# Mutations in a nanobody designed against a Pseudomonas Cro/CI family transcriptional regulator

Target, a Cro/CI family transcriptional regulator from Pseudomonas: MRPEEILIPQYDVRGAMGHGQVPADYNEAIRNLVIREDVLREKGVTYTSPEALAMITGWGQSMEGTINDKDPVIVDRGVNEFIGEGVYVLTWHGLLYIKRVQQKDAEHFWLISDNPKNKDLEARIEDVTIHAKVLLVWNAKKV

Starting nanobody (VHH): DVQLVESGGGLVQPGGSLRLSCAASESFDSIYPDAWYRQGPGEQRELVAVISYSGSPYYADSVKGRFTISRDNAKNMVYLLMSNLRPEDTAVYYCNRGDMEPWGQGTQVTVSS

The predicted pose of the binder on its target:
């Protein structure tokens, strides 16, 4: 691996958080990504450090249109708190979610489903644990 | 793959009660939270209740005080006891392990006078 490249390892966030029943095809789509750091920066992608980057497999229907089920997703695991509106990997009442988070007021977040068929959730900030911020999504399309 | 089967829906009068059941097609040594969702005609899917791995419940404001989620680990069953039902509770109700594919067929609850 050349000095200007970074390795972005596969990370099984659901297994790590006690959701170890992730199907193998969720985990095997892409194992690792090697990418030039300057390509990320030129695209306006910011991150806490190269070592904090991880690739996860998206899941569920609630973010459909942004993150489809089984899409590869690059996250920054160095983001462990709300740092402004964005898409985050989080736990709320034991539910492991990928959601868009906005601050509603001093004590609440909106946990937003980008799929318009899903109702947004109002969550107390104290009930939300942020694990990572989503930076990039690969949407594969059959042509 | 785990398939979830919802049951216990039906037609009730306002103020009535129903108990919904969620059975898994395979035995769980479950560490996932269990959840109930609902979706009325032309409406968004709404999270209704969650029971955490430790057994702590969460309820949406629209049902708080009227619905009770519970789990029987020995039987691999999750329940939603619905009391003081209102016409606004009319929906297809779904259980899920968090927010994972696939979803079940759901069970219809209809509250009408």
């Amino acid at each position: 691996m050349r000095p200007e490249e970074i390795l972005i390892p596969q990370y099984d966030v659901r297994g790590a958080m006690g959701h170890g029943q992730v199907p193998a095809d969720y985990n095997e789509a892409i194992r690792n990504l090697v990418i030039r750091e300057d390509v990320l920066r030129e695209k306006g992608v910011t991150y806490t450090s190269p070592e904090a980057l991880a690739m996860i497999t998206g899941w569920g229907q609630s973010m459909e249109g942004t993150i489809n089920d089984k899409d590869p997703v690059i996250v920054d695991r160095g983001v462990n708190e709300f740092i402004g509106e964005g898409v985050y990997v989080l736990t709320w009442h034991g539910l492991l979610y990928i959601k868009r988070v906005q601050q509603k007021d001093a004590e609440h977040f909106w946990l937003i489903s980008d799929n318009p068929k899903n109702k947004d959730l109002e969550a107390r900030i104290e009930d939300v644990t942020i694990h990572a911020k989503v930076l990039l999504v690969w949407n594969a399309k059959k042509v | 793959d785990v398939q979830l089967v919802e049951s216990g829906g039906g037609l009730v009068q306002p103020g009535g009660s129903l108990r919904l059941s969620c059975a898994a097609s395979e035995s769980f040594d479950s560490i996932y939270p269990d959840a109930w969702y609902r979706q009325g005609p032309g409406e968004q899917r709404e999270l209704v209740a969650v029971i955490s791995y430790s057994g702590s419940p969460y309820y949406a404001d629209s049902v708080k005080g009227r619905f009770t989620i519970s789990r029987d680990n020995a039987k691999n069953m999750v329940y939603l006891l619905m009391s003081n039902l209102r016409p606004e509770d009319t929906a297809v109700y779904y259980c899920n392990r968090g927010d994972m594919e696939p979803w079940g067929q759901g069970t219809q609850v209809t509250v009408s006078s």

Residues are numbered sequentially along each chain, without an antibody numbering scheme. All structures and outcomes were computational predictions, and none was tested experimentally.

The site consisted mainly of target loops, with strands supplying the hydrophobic Trp92, Leu95, Tyr97 and Leu121. Binder Pro33, Leu47, Val50 and Tyr58 covered this patch, and binder Tyr37 hydrogen-bonded to target Tyr97. Framework residues Gln44 to Glu46 ran along the target loop from Pro116 to Lys119. In the binder's complementarity-determining regions (CDRs), Tyr32 of CDR1 met target His19 and Gln21, while Asp99, Met100 and Glu101 of CDR3 reached target Ser62, Arg14 and Gln61, respectively.

## Round 1: P33V, V50I and Y58L

Together, P33V, V50I and Y58L were predicted to be strongly deleterious relative to the starting design. Binder Pro33 and Val50 had flanked target Leu95, and binder Tyr58 had rested against target Trp92 and His93. The replacements were all hydrophobic, yet the variant could not be placed reliably, suggesting that shape also mattered on this patch.

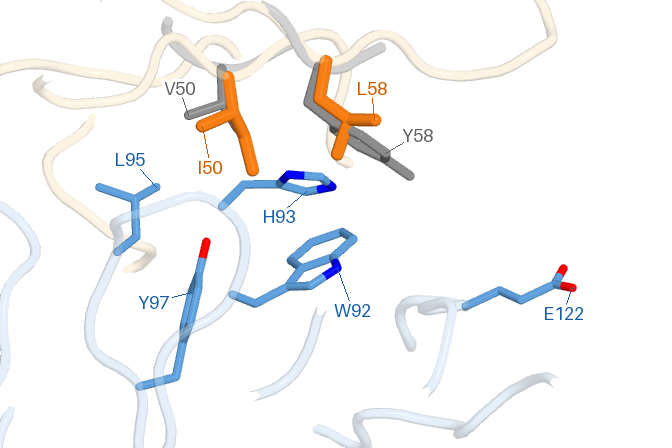
Y58L and V50I near target Trp92, His93 and Leu95, with old side chains in gray, new ones in orange and target residues in blue. These views use one predicted model apiece and draw its polar contacts as dashes; the description keeps to bonds found in a majority of the models.

## Round 2: I31E, S54K and M100E

The combination of I31E, S54K and M100E was predicted to be highly deleterious. Binder Ile31 had grazed target Gly18 to Gly20, Ser54 had made no lasting contact, and Met100 had lain against target Arg14. Glutamate could in principle pair with that arginine, but no dependable complex emerged, and no single mutation could be blamed.

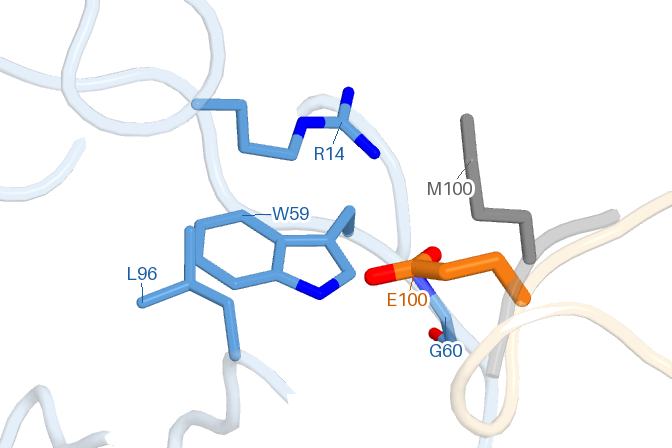
M100E, overlaid on the earlier pose, near target Arg14 and Trp59.

## Round 3: A35W, Y58N and D99E

A35W, Y58N and D99E had a strongly deleterious predicted effect. Binder Ala35 had sat at the edge of target Leu95, and binder Asp99 had hydrogen-bonded to target Ser62. With the new arrangement uncertain, crowding by tryptophan, loss of the ring at position 58 and the longer acid all remained possible causes.

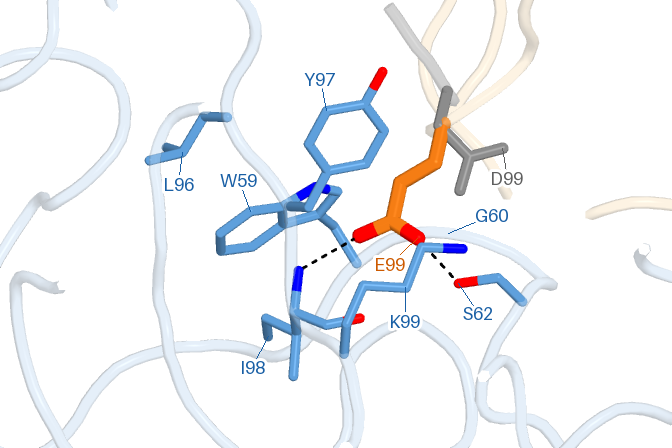
D99E among target Gly60, Ser62, Tyr97 and Lys99.

## Round 4: Y58L

On its own, Y58L was predicted to be strongly deleterious, and the starting design remained the running best. The variant had no reliable placement. Branched leucine probably could not reproduce the flat face that this CDR2 tyrosine had offered target Trp92 and His93, a loss that could also account for round 1.

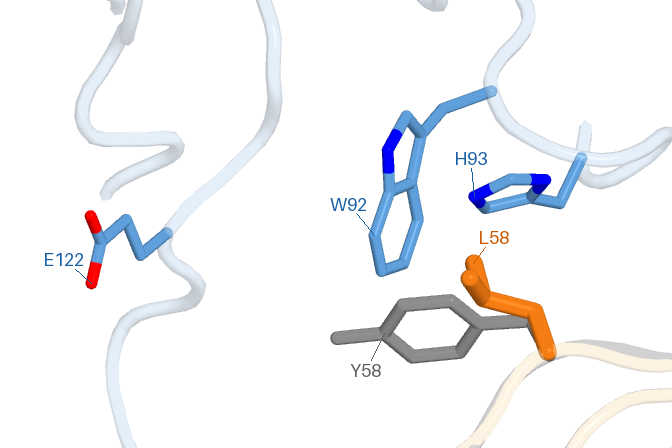
Y58L, overlaid on the earlier pose, beside target Trp92 and His93.

## Round 5: Y58F

Y58F was predicted to be beneficial and entered the running best. Phenylalanine kept the packing against target Trp92 and His93, suggesting that the ring mattered and the hydroxyl was dispensable. Elsewhere, binder Met100 gained contact with target Trp59, while binder Tyr32 lost its hydrogen bond to the backbone of target Gln21.

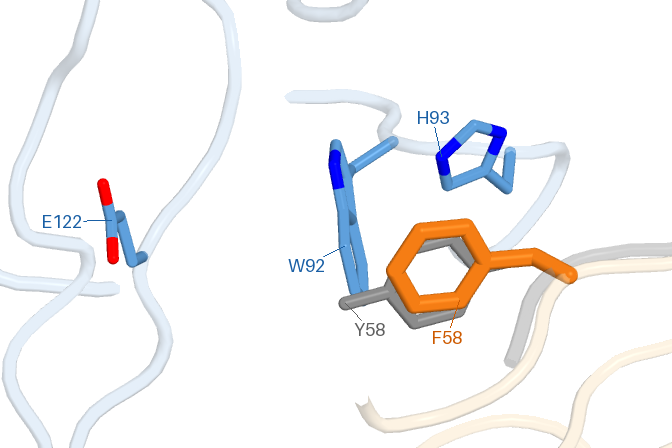
Y58F beside target Trp92, His93 and Glu122.

## Round 6: F58Y, D99S and E101D

The prediction for F58Y, D99S and E101D was strongly deleterious. Binder Asp99 had hydrogen-bonded to target Ser62 and the Gln61 backbone, while binder Glu101 had bonded to target Gln61. Shorter side chains may have fallen short of these partners, although the pose was unresolved and the reversion at position 58 confounded the comparison.

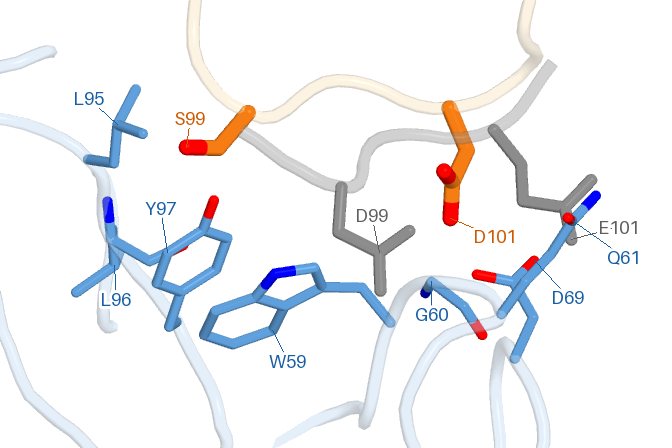
D99S and E101D, overlaid on the earlier pose, near target Gln61, Asp69 and Tyr97.

## Round 7: P33S

The single mutation P33S was predicted to be highly deleterious. Binder Pro33 had fitted against target Gly94 and Leu95, and the serine variant found no convincing position. Proline both supplies nonpolar surface and restrains the backbone, so CDR1 may have needed either property in this sequence.

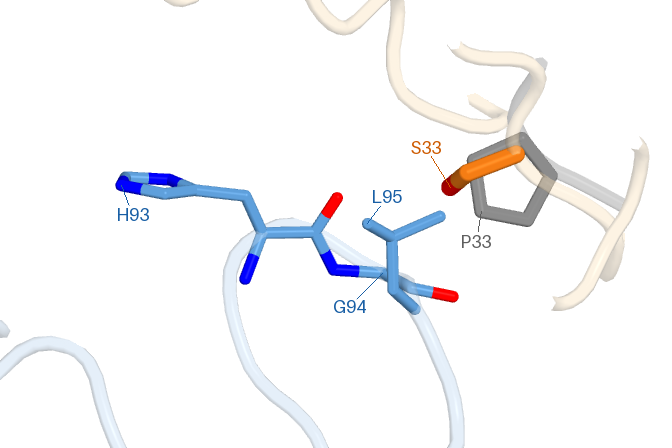
P33S, overlaid on the earlier pose, beside target His93, Gly94 and Leu95.

## Round 8: I31K, S54K and M100E

I31K, S54K and M100E were jointly predicted to be strongly deleterious. Binder Ile31 had contacted target Gln21, and binder Met100 had touched target Arg14 and Trp59; the new contacts could not be assigned. Both charges at position 31 had now fared poorly, but always alongside S54K and M100E, so the cause stayed open.

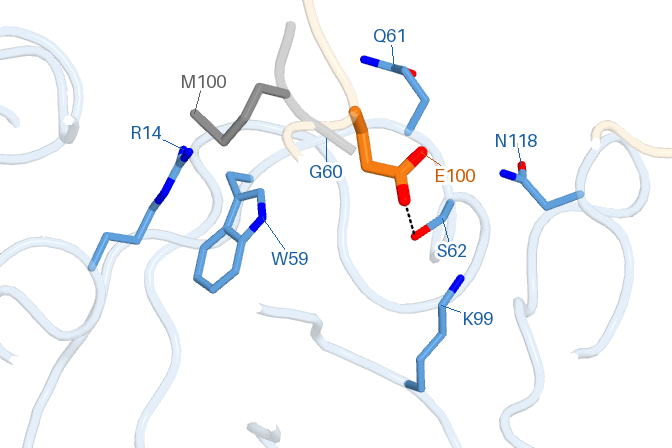
M100E near target Arg14, Trp59 and Gln61.

## Round 9: D29Q, Y32W and M100E

D29Q, Y32W and M100E were predicted to be neutral as a set and were not retained. Binder Glu100 kept methionine's packing and added a salt bridge to target Arg14 and a hydrogen bond to target His19. Binder Trp32, however, lost tyrosine's contacts with those residues, and position 29 still had no steady partner. Elsewhere, CDR3 gained polar contacts, while binder Pro33 and Glu101 lost contacts with target Leu95 and Gln61, respectively. Gains and losses may have cancelled.

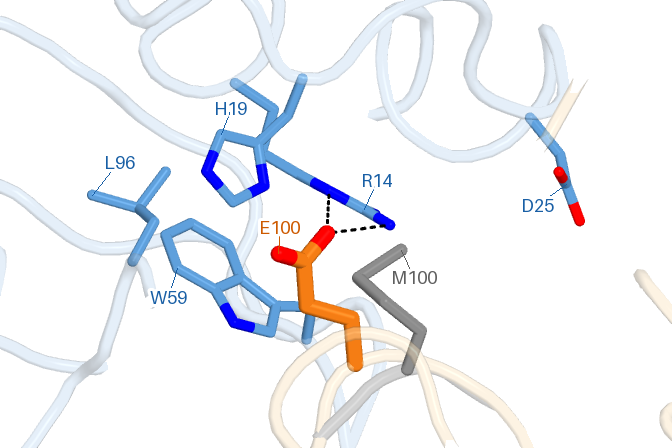
M100E near target Arg14, His19 and Trp59.

## Round 10: Y32F

Y32F was neutral in the prediction, leaving the running best unchanged. Binder Tyr32 had leaned on target Arg14 and His19, whereas phenylalanine only brushed His19, and binder Met100 lost its contact with target Trp59. These contacts apparently contributed little in this sequence.

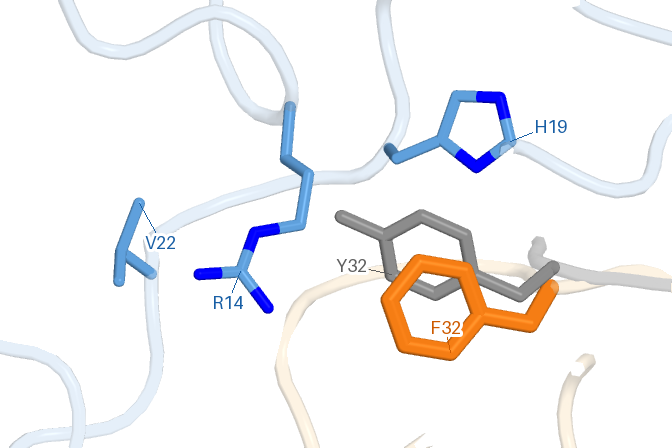
Y32F near target Arg14, His19 and Val22.

## Round 11: D29S, I31S and G98L

A strongly deleterious effect was predicted for D29S, I31S and G98L. Binder Asp29 had lacked a steady partner, Ile31 had met target Gln21, and Gly98 had lightly touched target Leu95 and Tyr97. Leucine may have crowded CDR3, or Ser31 may have given up useful packing, but no trustworthy structure distinguished these possibilities.

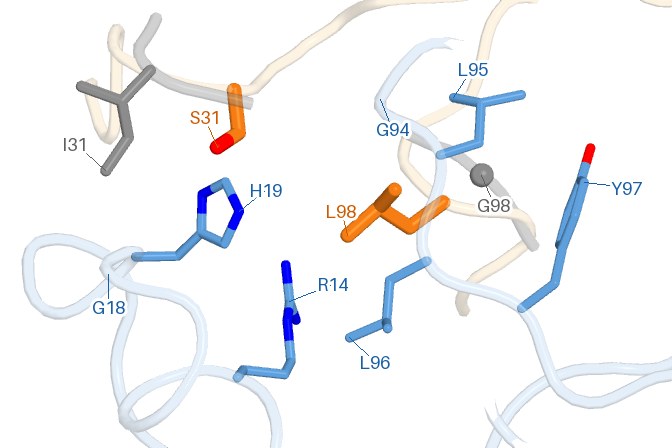
I31S and G98L, overlaid on the earlier pose, near target His19, Leu95 and Tyr97.

## Round 12: Y32V

Y32V was predicted to be deleterious and was dropped. Binder Val32 still packed against target His19 but no longer reached Arg14. Phenylalanine had lost that contact without penalty, so the contacts alone did not explain the result; an aromatic ring may have helped to shape CDR1.

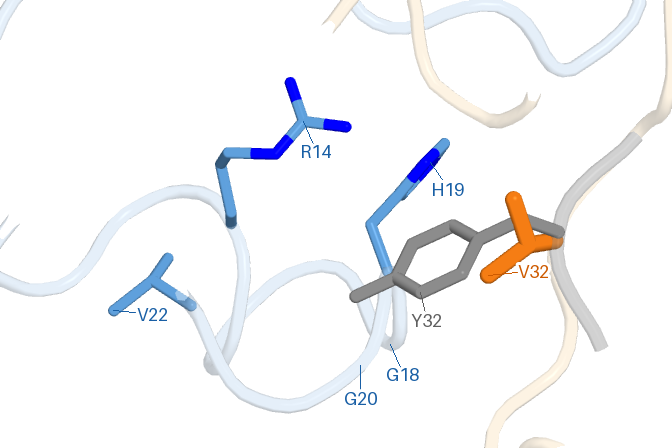
Y32V near target Arg14, Gly18 and His19.

## Round 13: P33S, D34M and M100E

Combining P33S, D34M and M100E was predicted to be beneficial, and all three joined Y58F in the running best. Binder Ser33 preserved the packing against target Gly94 and Leu95 and added a hydrogen bond to the His93 backbone, which proline cannot donate. Binder Met34 grazed target Leu95, where aspartate had made no steady contact. Binder Glu100 lost contact with target Trp59 but formed a salt bridge with Arg14.

Because P33S alone had been highly deleterious, its effect evidently depended on one or both accompanying mutations. The gain could not be assigned to any one of them.

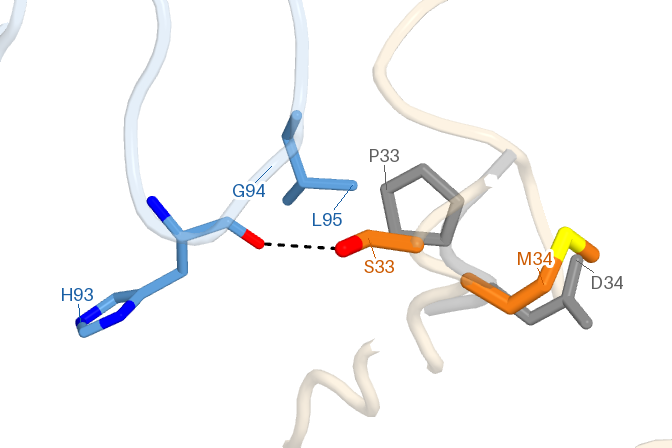
P33S and D34M beside target His93, Gly94 and Leu95.

## Round 14: E101F

Against the new running best, E101F was predicted to be strongly deleterious. Binder Glu101 had hydrogen-bonded to target Gln61 while lying near the acidic Glu64 and Asp69. Phenylalanine removed the like charge but gave no reliable complex, perhaps because a bulky ring lacking that hydrogen bond suited this polar surface poorly.

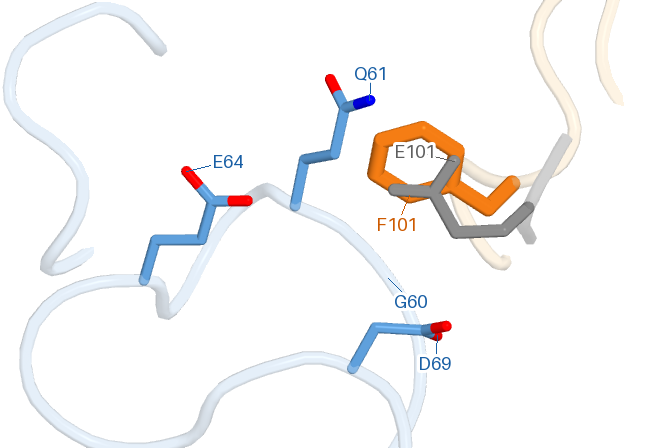
E101F, overlaid on the earlier pose, near target Gln61, Glu64 and Asp69.

## Round 15: D29F

The predicted effect of D29F was highly deleterious. Binder Asp29 had made no persistent target contact, so lost contacts did not explain the outcome or the uncertain placement. An indirect effect on the conformation of CDR1 was one possibility.

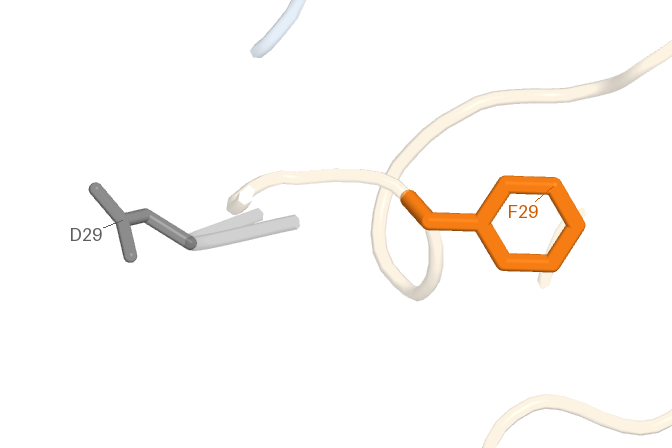
D29F, overlaid on the earlier pose, with no target residue close enough to draw.

## Round 16: D29F, Y32F and P57T

D29F, Y32F and P57T were predicted to be strongly deleterious in combination. Binder Tyr32 had by now settled against target Gly18 and His19 and hydrogen-bonded to the Gly20 backbone, whereas binder Pro57 had no steady partner. The variant's pose was unresolved. Losing the hydroxyl may have mattered, but D29F alone had already caused a large decline.

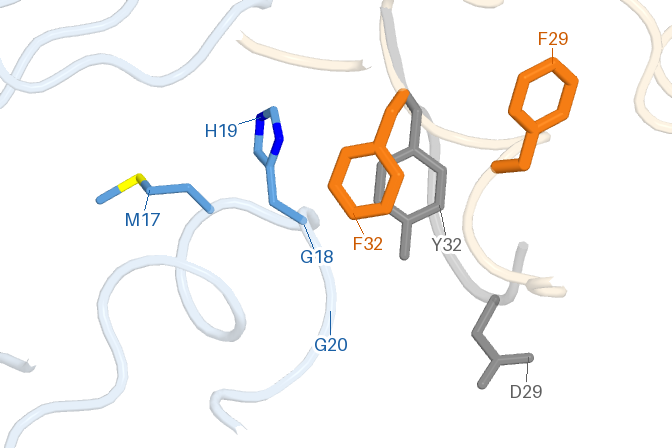
Y32F and D29F, overlaid on the earlier pose, with target Gly18, His19 and Gly20.

## Round 17: F58Y

The reversion F58Y was predicted to be strongly deleterious, so Phe58 stayed. Tyrosine still packed against target Trp92 and His93. Elsewhere, binder Asp99 gained a salt bridge to target Lys99 but lost its contact with Gly60 and its hydrogen bonds to the Gln61 and Ser62 backbone. That exchange may have been costly, although how the hydroxyl prompted it was unclear.

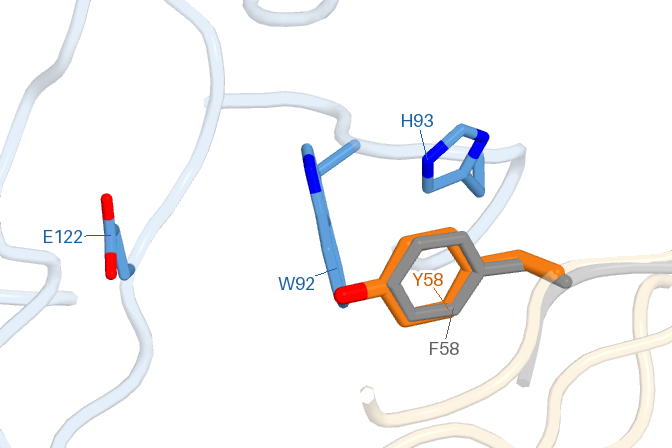
F58Y beside target Trp92, His93 and Glu122.

## Round 18: F28I, Y32F and P57T

For F28I, Y32F and P57T, the prediction was highly deleterious, and none was kept. Of these binder positions, only Tyr32 had steadily engaged the target, at Gly18 to Gly20. The variant could not be positioned with confidence; a lost hydrogen bond or altered loop conformations might have been responsible.

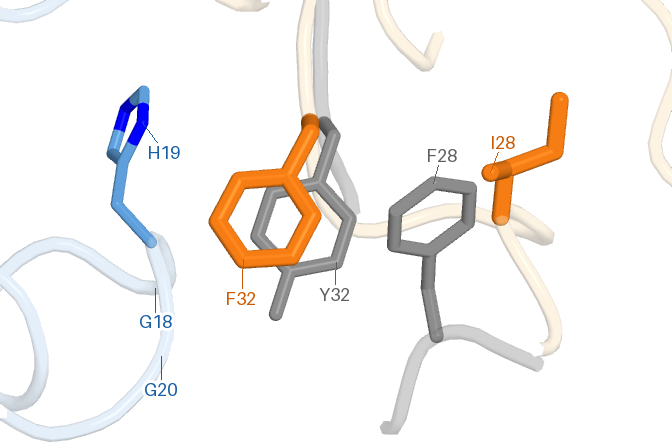
Y32F and F28I, overlaid on the earlier pose, with target Gly18, His19 and Gly20.

## The best design

The best design came from round 13 and carried P33S, D34M, Y58F and M100E. It was predicted to improve on the starting nanobody, and its interface was modelled with moderate confidence.

Final nanobody: DVQLVESGGGLVQPGGSLRLSCAASESFDSIYSMAWYRQGPGEQRELVAVISYSGSPFYADSVKGRFTISRDNAKNMVYLLMSNLRPEDTAVYYCNRGDEEPWGQGTQVTVSS

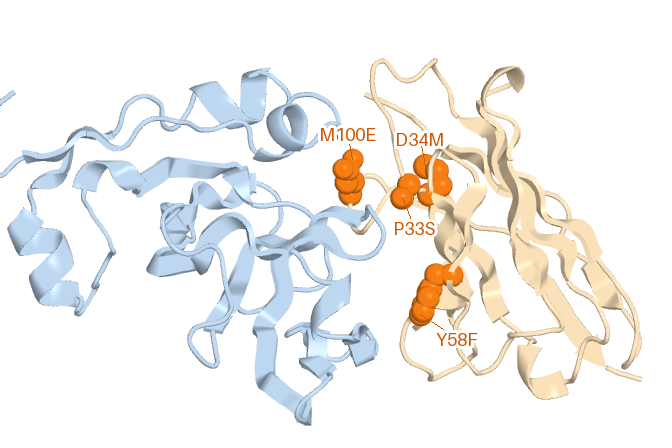
The final complex, with the target in pale blue, the binder in pale orange and side chains that differ from the start as orange spheres.

## What the target wants from a binder

The predictions favored phenylalanine at binder position 58, against target Trp92 and His93, over both tyrosine and leucine. They also favored an aromatic residue at position 32, near target His19, and Ser33, Met34 and Glu100 as a set, with serine bonding to the target His93 backbone and glutamate pairing with target Arg14. The favored CDR3 was acidic, with Asp99 and Glu101 hydrogen-bonding to the target loop around Gln61.

Other binder contacts persisted without being probed individually: Tyr37 bonded to target Tyr97, hydrophobic Leu47 and Val50 covered target Trp92, Leu121 and Leu95, and Gln44 to Glu46 held target Pro116 to Lys119 through backbone hydrogen bonds and a salt bridge.

The predictions disfavored phenylalanine at binder positions 29 and 101, valine at 32, and Ser33 introduced alone. Position 29 also argued against treating a residue as free to change merely because it did not touch the target.